The target is a flagellar biosynthesis/type III secretory pathway chaperone from Celerinatantimonas.

Target sequence: MLESLLTQQQQLLEKLMQALQEEQQVLAERNIDGINAIAQQKNILLEQLNENDHLIEAHPKRQLLTSEPQLIAKRKQLTKMLSVCQQANTINGRIIKASSEEVEKLAHQMNHLMQQTSMTYDKAGRQHTASRHGKSFKA

Starting nanobody binder, numbered sequentially along the chain: QVQLVESGGGLVQAGGSLRLSCAASGIDISSLDMAWYRQDPGKQRALVARITSGGSTDYDDSVKGRFTISRDNAKNTVHLQMNSLKPEDTAVYYCNAFTYLRDEHYWGQGTQVTVSS

The predicted pose of the binder on its target:
Amino acid sequence: MLESLLTQQQQLLEKLMQALQEEQQVLAERNIDGINAIAQQKNILLEQLNENDHLIEAHPKRQLLTSEPQLIAKRKQLTKMLSVCQQANTINGRIIKASSEEVEKLAHQMNHLMQQTSMTYDKAGRQHTASRHGKSFKA
Amino acid sequence: QVQLVESGGGLVQAGGSLRLSCAASGIDISSLDMAWYRQDPGKQRALVARITSGGSTDYDDSVKGRFTISRDNAKNTVHLQMNSLKPEDTAVYYCNAFTYLRDEHYWGQGTQVTVSS
Repeated sequence: MLESLLTQQQQLLEKLMQALQEEQQVLAERNIDGINAIAQQKNILLEQLNENDHLIEAHPKRQLLTSEPQLIAKRKQLTKMLSVCQQANTINGRIIKASSEEVEKLAHQMNHLMQQTSMTYDKAGRQHTASRHGKSFKA
Repeated sequence: QVQLVESGGGLVQAGGSLRLSCAASGIDISSLDMAWYRQDPGKQRALVARITSGGSTDYDDSVKGRFTISRDNAKNTVHLQMNSLKPEDTAVYYCNAFTYLRDEHYWGQGTQVTVSS
């Protein structure tokens, strides 16, 4: 079952890569509704990736990811795919930066999700005040 | 971002006890292997105690019977109970988390333990 979890992770990363490519198109078209829809799709995929990461790390045979050559190769492939997604998201973030505070906020949240299993907004949390994100970052 | 923060170090007389704590944020440790390492001046970090996500433990021979590693997944913390301390236990102690999917270690800042004779 460990191999099936790794295959699922690959499929989720492929979907994320496709979403990031589509995001580049809707940004070029300045399609606000499309930008919001892609952001939602990306969040769902990141949540699924994070959940699947936890299943892999809790797997009884997870040690094979560091000892079995076939699984080491697959793990390295997945790490590379994530790096490509992070690079694409950085490119899209640069495009968004000149647009609006709202779009910039979504790009910032996406970077945090790709790099972490949880955000520290926390506590129970929800990050939610416009004054918090605006005031803190402008000072 | 993943952060591990150690606490509980300090100065203690030989024969005494200390309890080190490691609080994790930005990651759920319940599925991770956790460990304590020590570092002596001029040497590489050495494993002191390890606890798997399933609760299995492994100790360096020099601390068996005196140190106990434990985890509290609900509080996202790991502890090292250090009993019958000796001057040779003096070192900087580091909390460590390991992820198999990334083949990657996360480290805390370290906490000084000093055992006087």

All structures are computed, and changes in binding reflect a model's assessment of each interface, not measurements.

The first variant is F98S/Y100F, in the binder's CDR3 loop. Phe98 only grazes the target, while Tyr100 packs against target Arg62, Gln63 and Leu65 and hydrogen-bonds through its backbone to Glu57. The predicted outcome is a steep decline in binding from the starting design, which remains the incumbent. No reliable pose emerges, so the cost could lie with either the missing hydroxyl at 100 or the missing ring at 98.

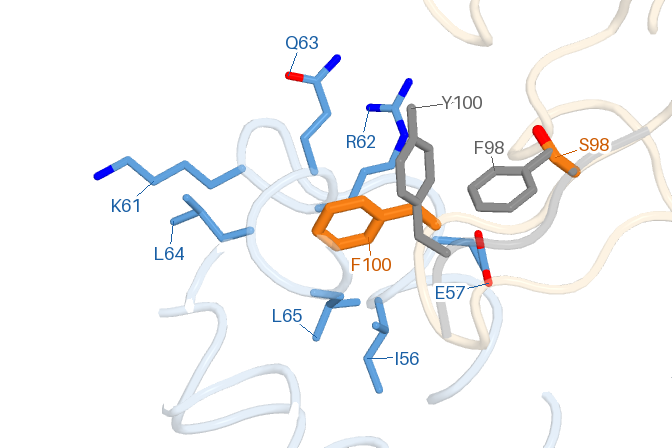
Y100F/F98S laid onto the earlier pose near target Glu57, Arg62, Gln63 and Leu65, with old side chains gray, new ones orange and target residues blue. In every panel, a dashed line is a polar contact in that particular model; the text goes by what most predictions agree on, which may be fewer bonds.

G26S/S53K/Y100N again replaces Tyr100, along with Gly26 in CDR1, which has no steady contact, and Ser53 in CDR2, which brushes target Arg62. Judged against the incumbent, it confers greatly diminished predicted binding. The model cannot place it confidently. Asparagine may be too small and polar to reproduce the ring's packing.

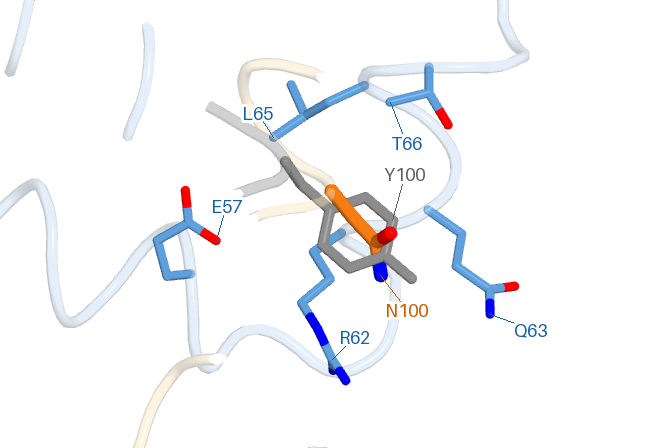
Y100N overlaid on the earlier pose beside target Arg62, Gln63 and Leu65.

Y100F/D103G alters Tyr100 and CDR3 Asp103, which packs on target Thr66 and forms a salt bridge with Arg75. The modelled hold on the target is much looser, and the pose is uncertain. Glycine cannot pair with Arg75, but that loss is not separable from the change at 100.

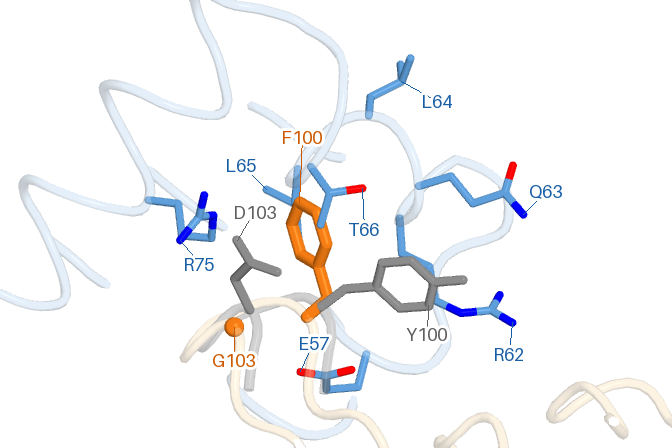
Y100F/D103G overlaid on the earlier pose near target Arg62, Leu65, Thr66 and Arg75.

Y100G/L101I/D103I replaces the same two residues and Leu101, which lies against target Asp53, Ile56 and Glu57 and makes a backbone hydrogen bond to Glu57. The variant looks like a far worse binder in the prediction, with no dependable pose. Removing a ring and a charge while adding β-branched side chains plausibly disrupts the loop's fit.

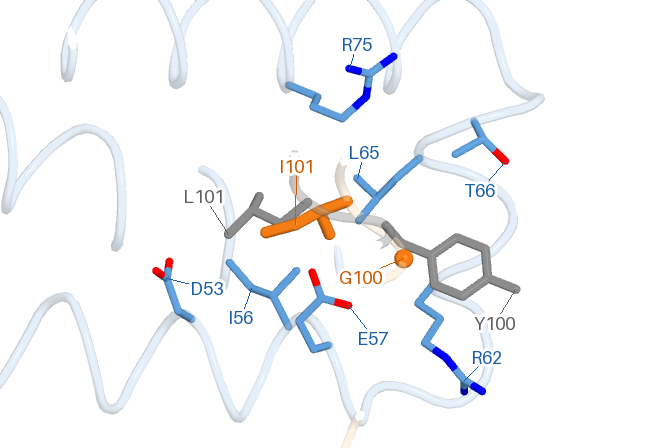
L101I/Y100G overlaid on the earlier pose near target Asp53, Ile56, Glu57 and Arg62.

With G26S/Y100N, which changes the non-contacting Gly26 and the closely packed Tyr100, the binder is expected to bind much less readily. Again no pose is trustworthy. S53K was therefore not needed for the earlier decline, and Y100N is the likelier cause, although a backbone effect of losing Gly26 remains possible.

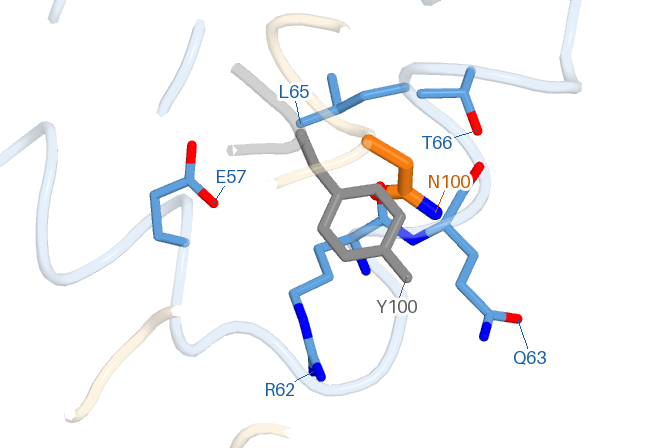
Y100N overlaid on the earlier pose among target Glu57, Arg62, Gln63 and Leu65.

S30R/F98Y/L101M changes CDR1 Ser30, which has no steady contact, the peripheral Phe98, and Leu101, which rests on target Asp53, Ile56 and Glu57. The predicted outcome is an improvement, and this variant becomes the incumbent.

The pose shifts. Arg30 forms a salt bridge with target Glu51 and packs on His54, while Tyr98 stays marginal. Met101 retains Ile56 and Glu57 and also reaches Leu6, Leu65, Arg75 and Leu78. Its longer, flexible side chain probably suits this largely hydrophobic patch, though the gain cannot be assigned to one mutation.

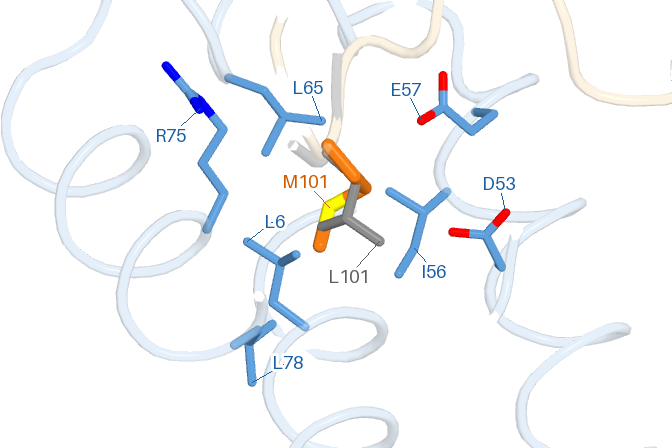
L101M among target Leu6, Ile56, Glu57, Leu65, Arg75 and Leu78.

S31G/S53Y/Y100F changes Tyr100, the lightly contacting Ser53, and CDR1 Ser31, which now hydrogen-bonds to target His54 and packs on His54 and Glu57. Against the new incumbent, it confers sharply diminished predicted binding and yields no reliable pose. The recurrence of Y100F in such declines suggests that the hydroxyl matters, although Tyr100's contacts do not explain why.

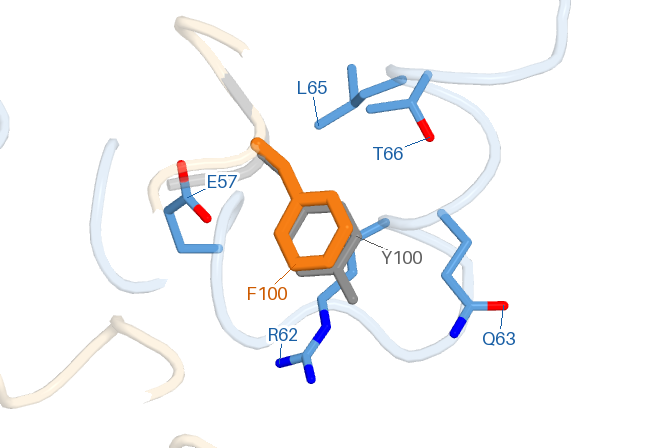
Y100F overlaid on the earlier pose near target Glu57, Arg62, Gln63 and Leu65.

G26D/S31D puts acids in place of Gly26, which has no steady contact, and Ser31, the partner of target His54. The modelled hold is looser. Asp26 just grazes target Met119, and Asp31 keeps serine's contacts, but the pose shifts and binder Arg30 trades its Glu51 salt bridge for a hydrogen bond to His54. Negative charge may be unwelcome beside the target's acidic Asp53 and Glu57.

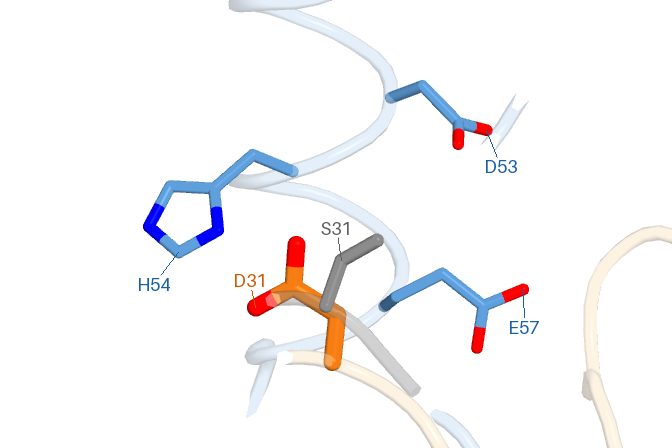
S31D beside target Asp53, His54 and Glu57.

S31N/G54A changes the same Ser31 together with CDR2 Gly54, which has no steady contact. The variant looks like a better binder in the prediction and becomes the incumbent. Asn31 hydrogen-bonds to target Asn50, Asp53 and His54, and binder Ser53 gains a hydrogen bond to the Glu57 backbone. A neutral amide can both donate and accept hydrogen bonds without aspartate's charge, which probably suits this acidic helix. Ala54 makes no steady contact, but could contribute through loop shape.

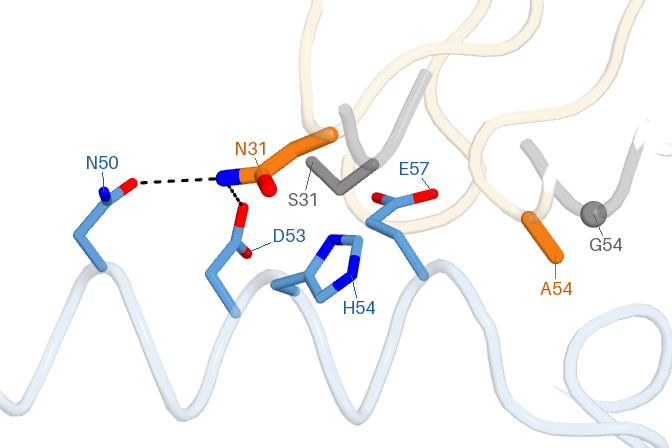
S31N/G54A with target Asn50, Asp53, His54 and Glu57.

D33Q/Y100V/D103E changes Tyr100 and two binder acids: CDR1 Asp33, paired with target Arg62, and Asp103, paired with Arg75. The binder is now expected to bind far less readily. In a shifted pose, Gln33 has no steady partner, Val100 misses Gln63, and binder Met101 loses Leu65. Glu103 preserves its salt bridge, so the lost Arg62 pairing and the smaller side chain at 100 are the likelier causes.

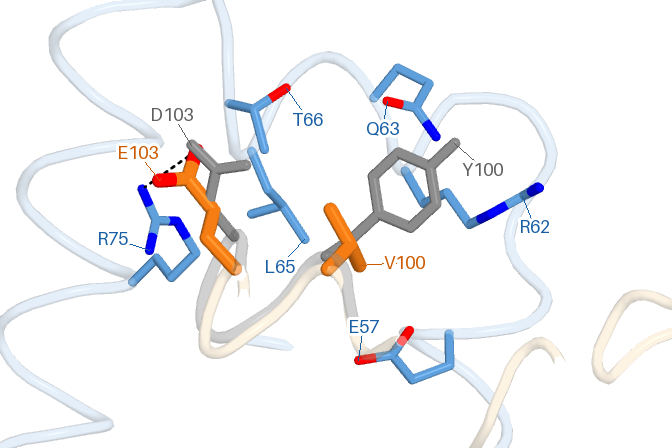
Y100V/D103E near target Glu57, Arg62, Leu65, Thr66 and Arg75.

R30I/S53K/R102H replaces Arg30, paired with target Glu51, Ser53, bonded to the Glu57 backbone, and CDR3 Arg102, which in this incumbent only skims the target. The predicted outcome is a large decline, without a credible pose. Isoleucine cannot form the salt bridge, and lysine at 53 may be repelled by target Arg62.

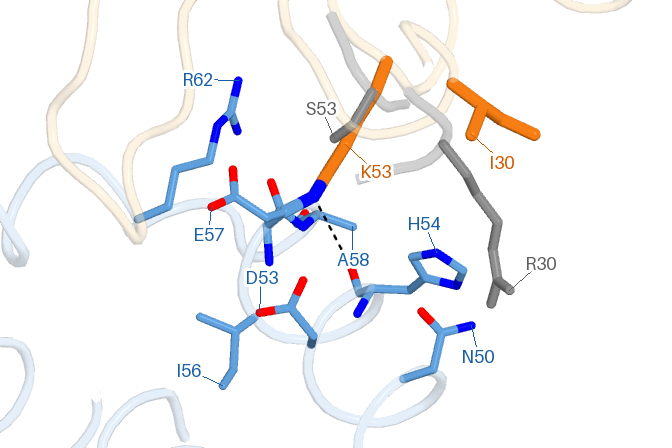
S53K/R30I on the binder, with target His54, Glu57, Ala58 and Arg62.

R30S/T99S/M101L reverts Arg30 and Met101, with their contacts to target Glu51 and the leucine-rich patch, and shortens CDR3 Thr99, which hydrogen-bonds to Glu57. Judged against the incumbent, it confers much weaker predicted binding.

Ser99 keeps its bond, but Ser30 only grazes His54 and Leu101 falls back to Asp53, Ile56 and Glu57. As the pose shifts, binder Asn31 loses its bond to Asp53, Ser53 its bond to Glu57, and Tyr100 its packing on Leu65. Binder Arg102 regains the salt bridge with Asp53 seen in the starting design, evidently without compensating. This supports a joint contribution from Arg30 and Met101.

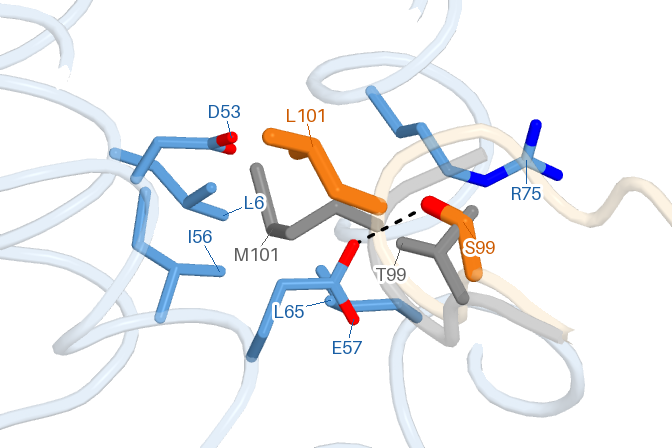
M101L/T99S, with the old binder laid onto the new pose, near target Leu6, Asp53, Ile56, Glu57 and Leu65.

D28T/S53T/D103E changes CDR1 Asp28, which brushes target Asn50, Ser53, bonded to the Glu57 backbone, and Asp103, which contacts Thr66 and Arg75. The modelled hold is tighter, and the variant becomes the incumbent. Thr53 exchanges the hydrogen bond for packing on His54, Glu57 and Ala58, while binder Asn31 adds a bond to the Asn50 backbone. Glu103 keeps aspartate's partners, and Thr28 has none. The extra methyl at 53 and one less acid in CDR1 may both help.

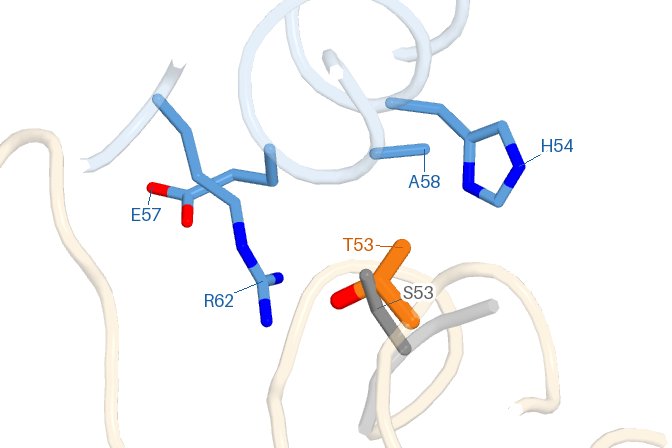
S53T beside target His54, Glu57, Ala58 and Arg62.

N31F/T99E/E103G replaces Asn31, bonded to target Asn50, Asp53 and His54, Thr99, bonded to Glu57, and Glu103, paired with Arg75. The variant looks like a much poorer binder in the prediction, and its placement is uncertain. Phenylalanine and glycine cannot supply those side-chain bonds, and Glu99 would probably face the like charge of Glu57.

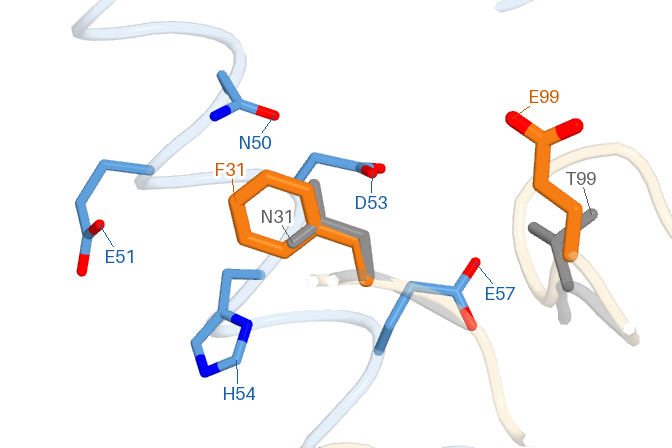
N31F/T99E overlaid on the earlier pose near target Asn50, Asp53, His54 and Glu57.

N31T/Y98R/Y100H changes the hydrogen-bonding Asn31, Tyr98 at the edge of target Thr66, and Tyr100, packed on Arg62, Gln63 and Leu65. The binder is expected to bind far less readily, and no reliable pose is found. Threonine may be too short for asparagine's network, and histidine too small to replace tyrosine.

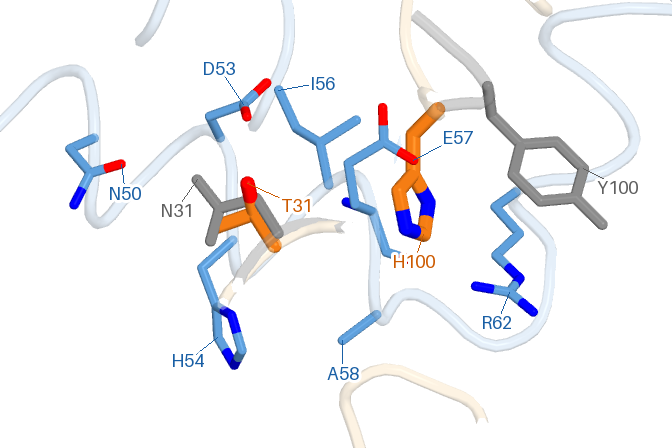
Y100H/N31T overlaid on the earlier pose near target Asn50, Asp53, His54, Glu57 and Arg62.

The best design carries D28T/S30R/S31N/S53T/G54A/F98Y/L101M/D103E. Its modelled interface is confident, and it is predicted to bind far better than the starting design.

Final sequence: QVQLVESGGGLVQAGGSLRLSCAASGITIRNLDMAWYRQDPGKQRALVARITTAGSTDYDDSVKGRFTISRDNAKNTVHLQMNSLKPEDTAVYYCNAYTYMREEHYWGQGTQVTVSS

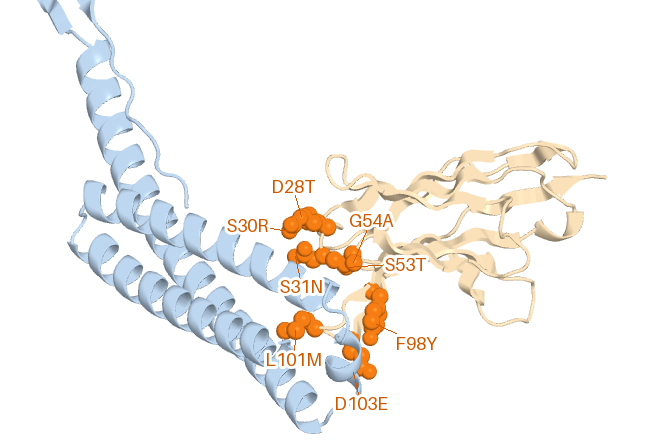
The final complex, with the target pale blue, the binder pale orange and side chains that differ from the start as orange spheres.

On this helical surface, the predictions favor a CDR3 with Thr99 hydrogen-bonded to target Glu57, Tyr100 against Arg62, Gln63 and Leu65, and a long, flexible hydrophobe, Met101, reaching Leu6, Ile56, Leu65 and Leu78. Around this core they favor complementary charges: binder Arg30 opposite Glu51, Asp33 opposite Arg62, and either acid at 103 opposite Arg75. Position 31 suits a neutral amide bonding to Asn50, Asp53 and His54, and position 53 a small residue such as threonine.

They disfavor added acids at 31 or 99, large side chains at 53, and loss of the salt bridges. Every variant that replaces Tyr100, even with phenylalanine, is predicted to bind far worse. Because all mutations were made in combination, these preferences for individual positions remain inferences.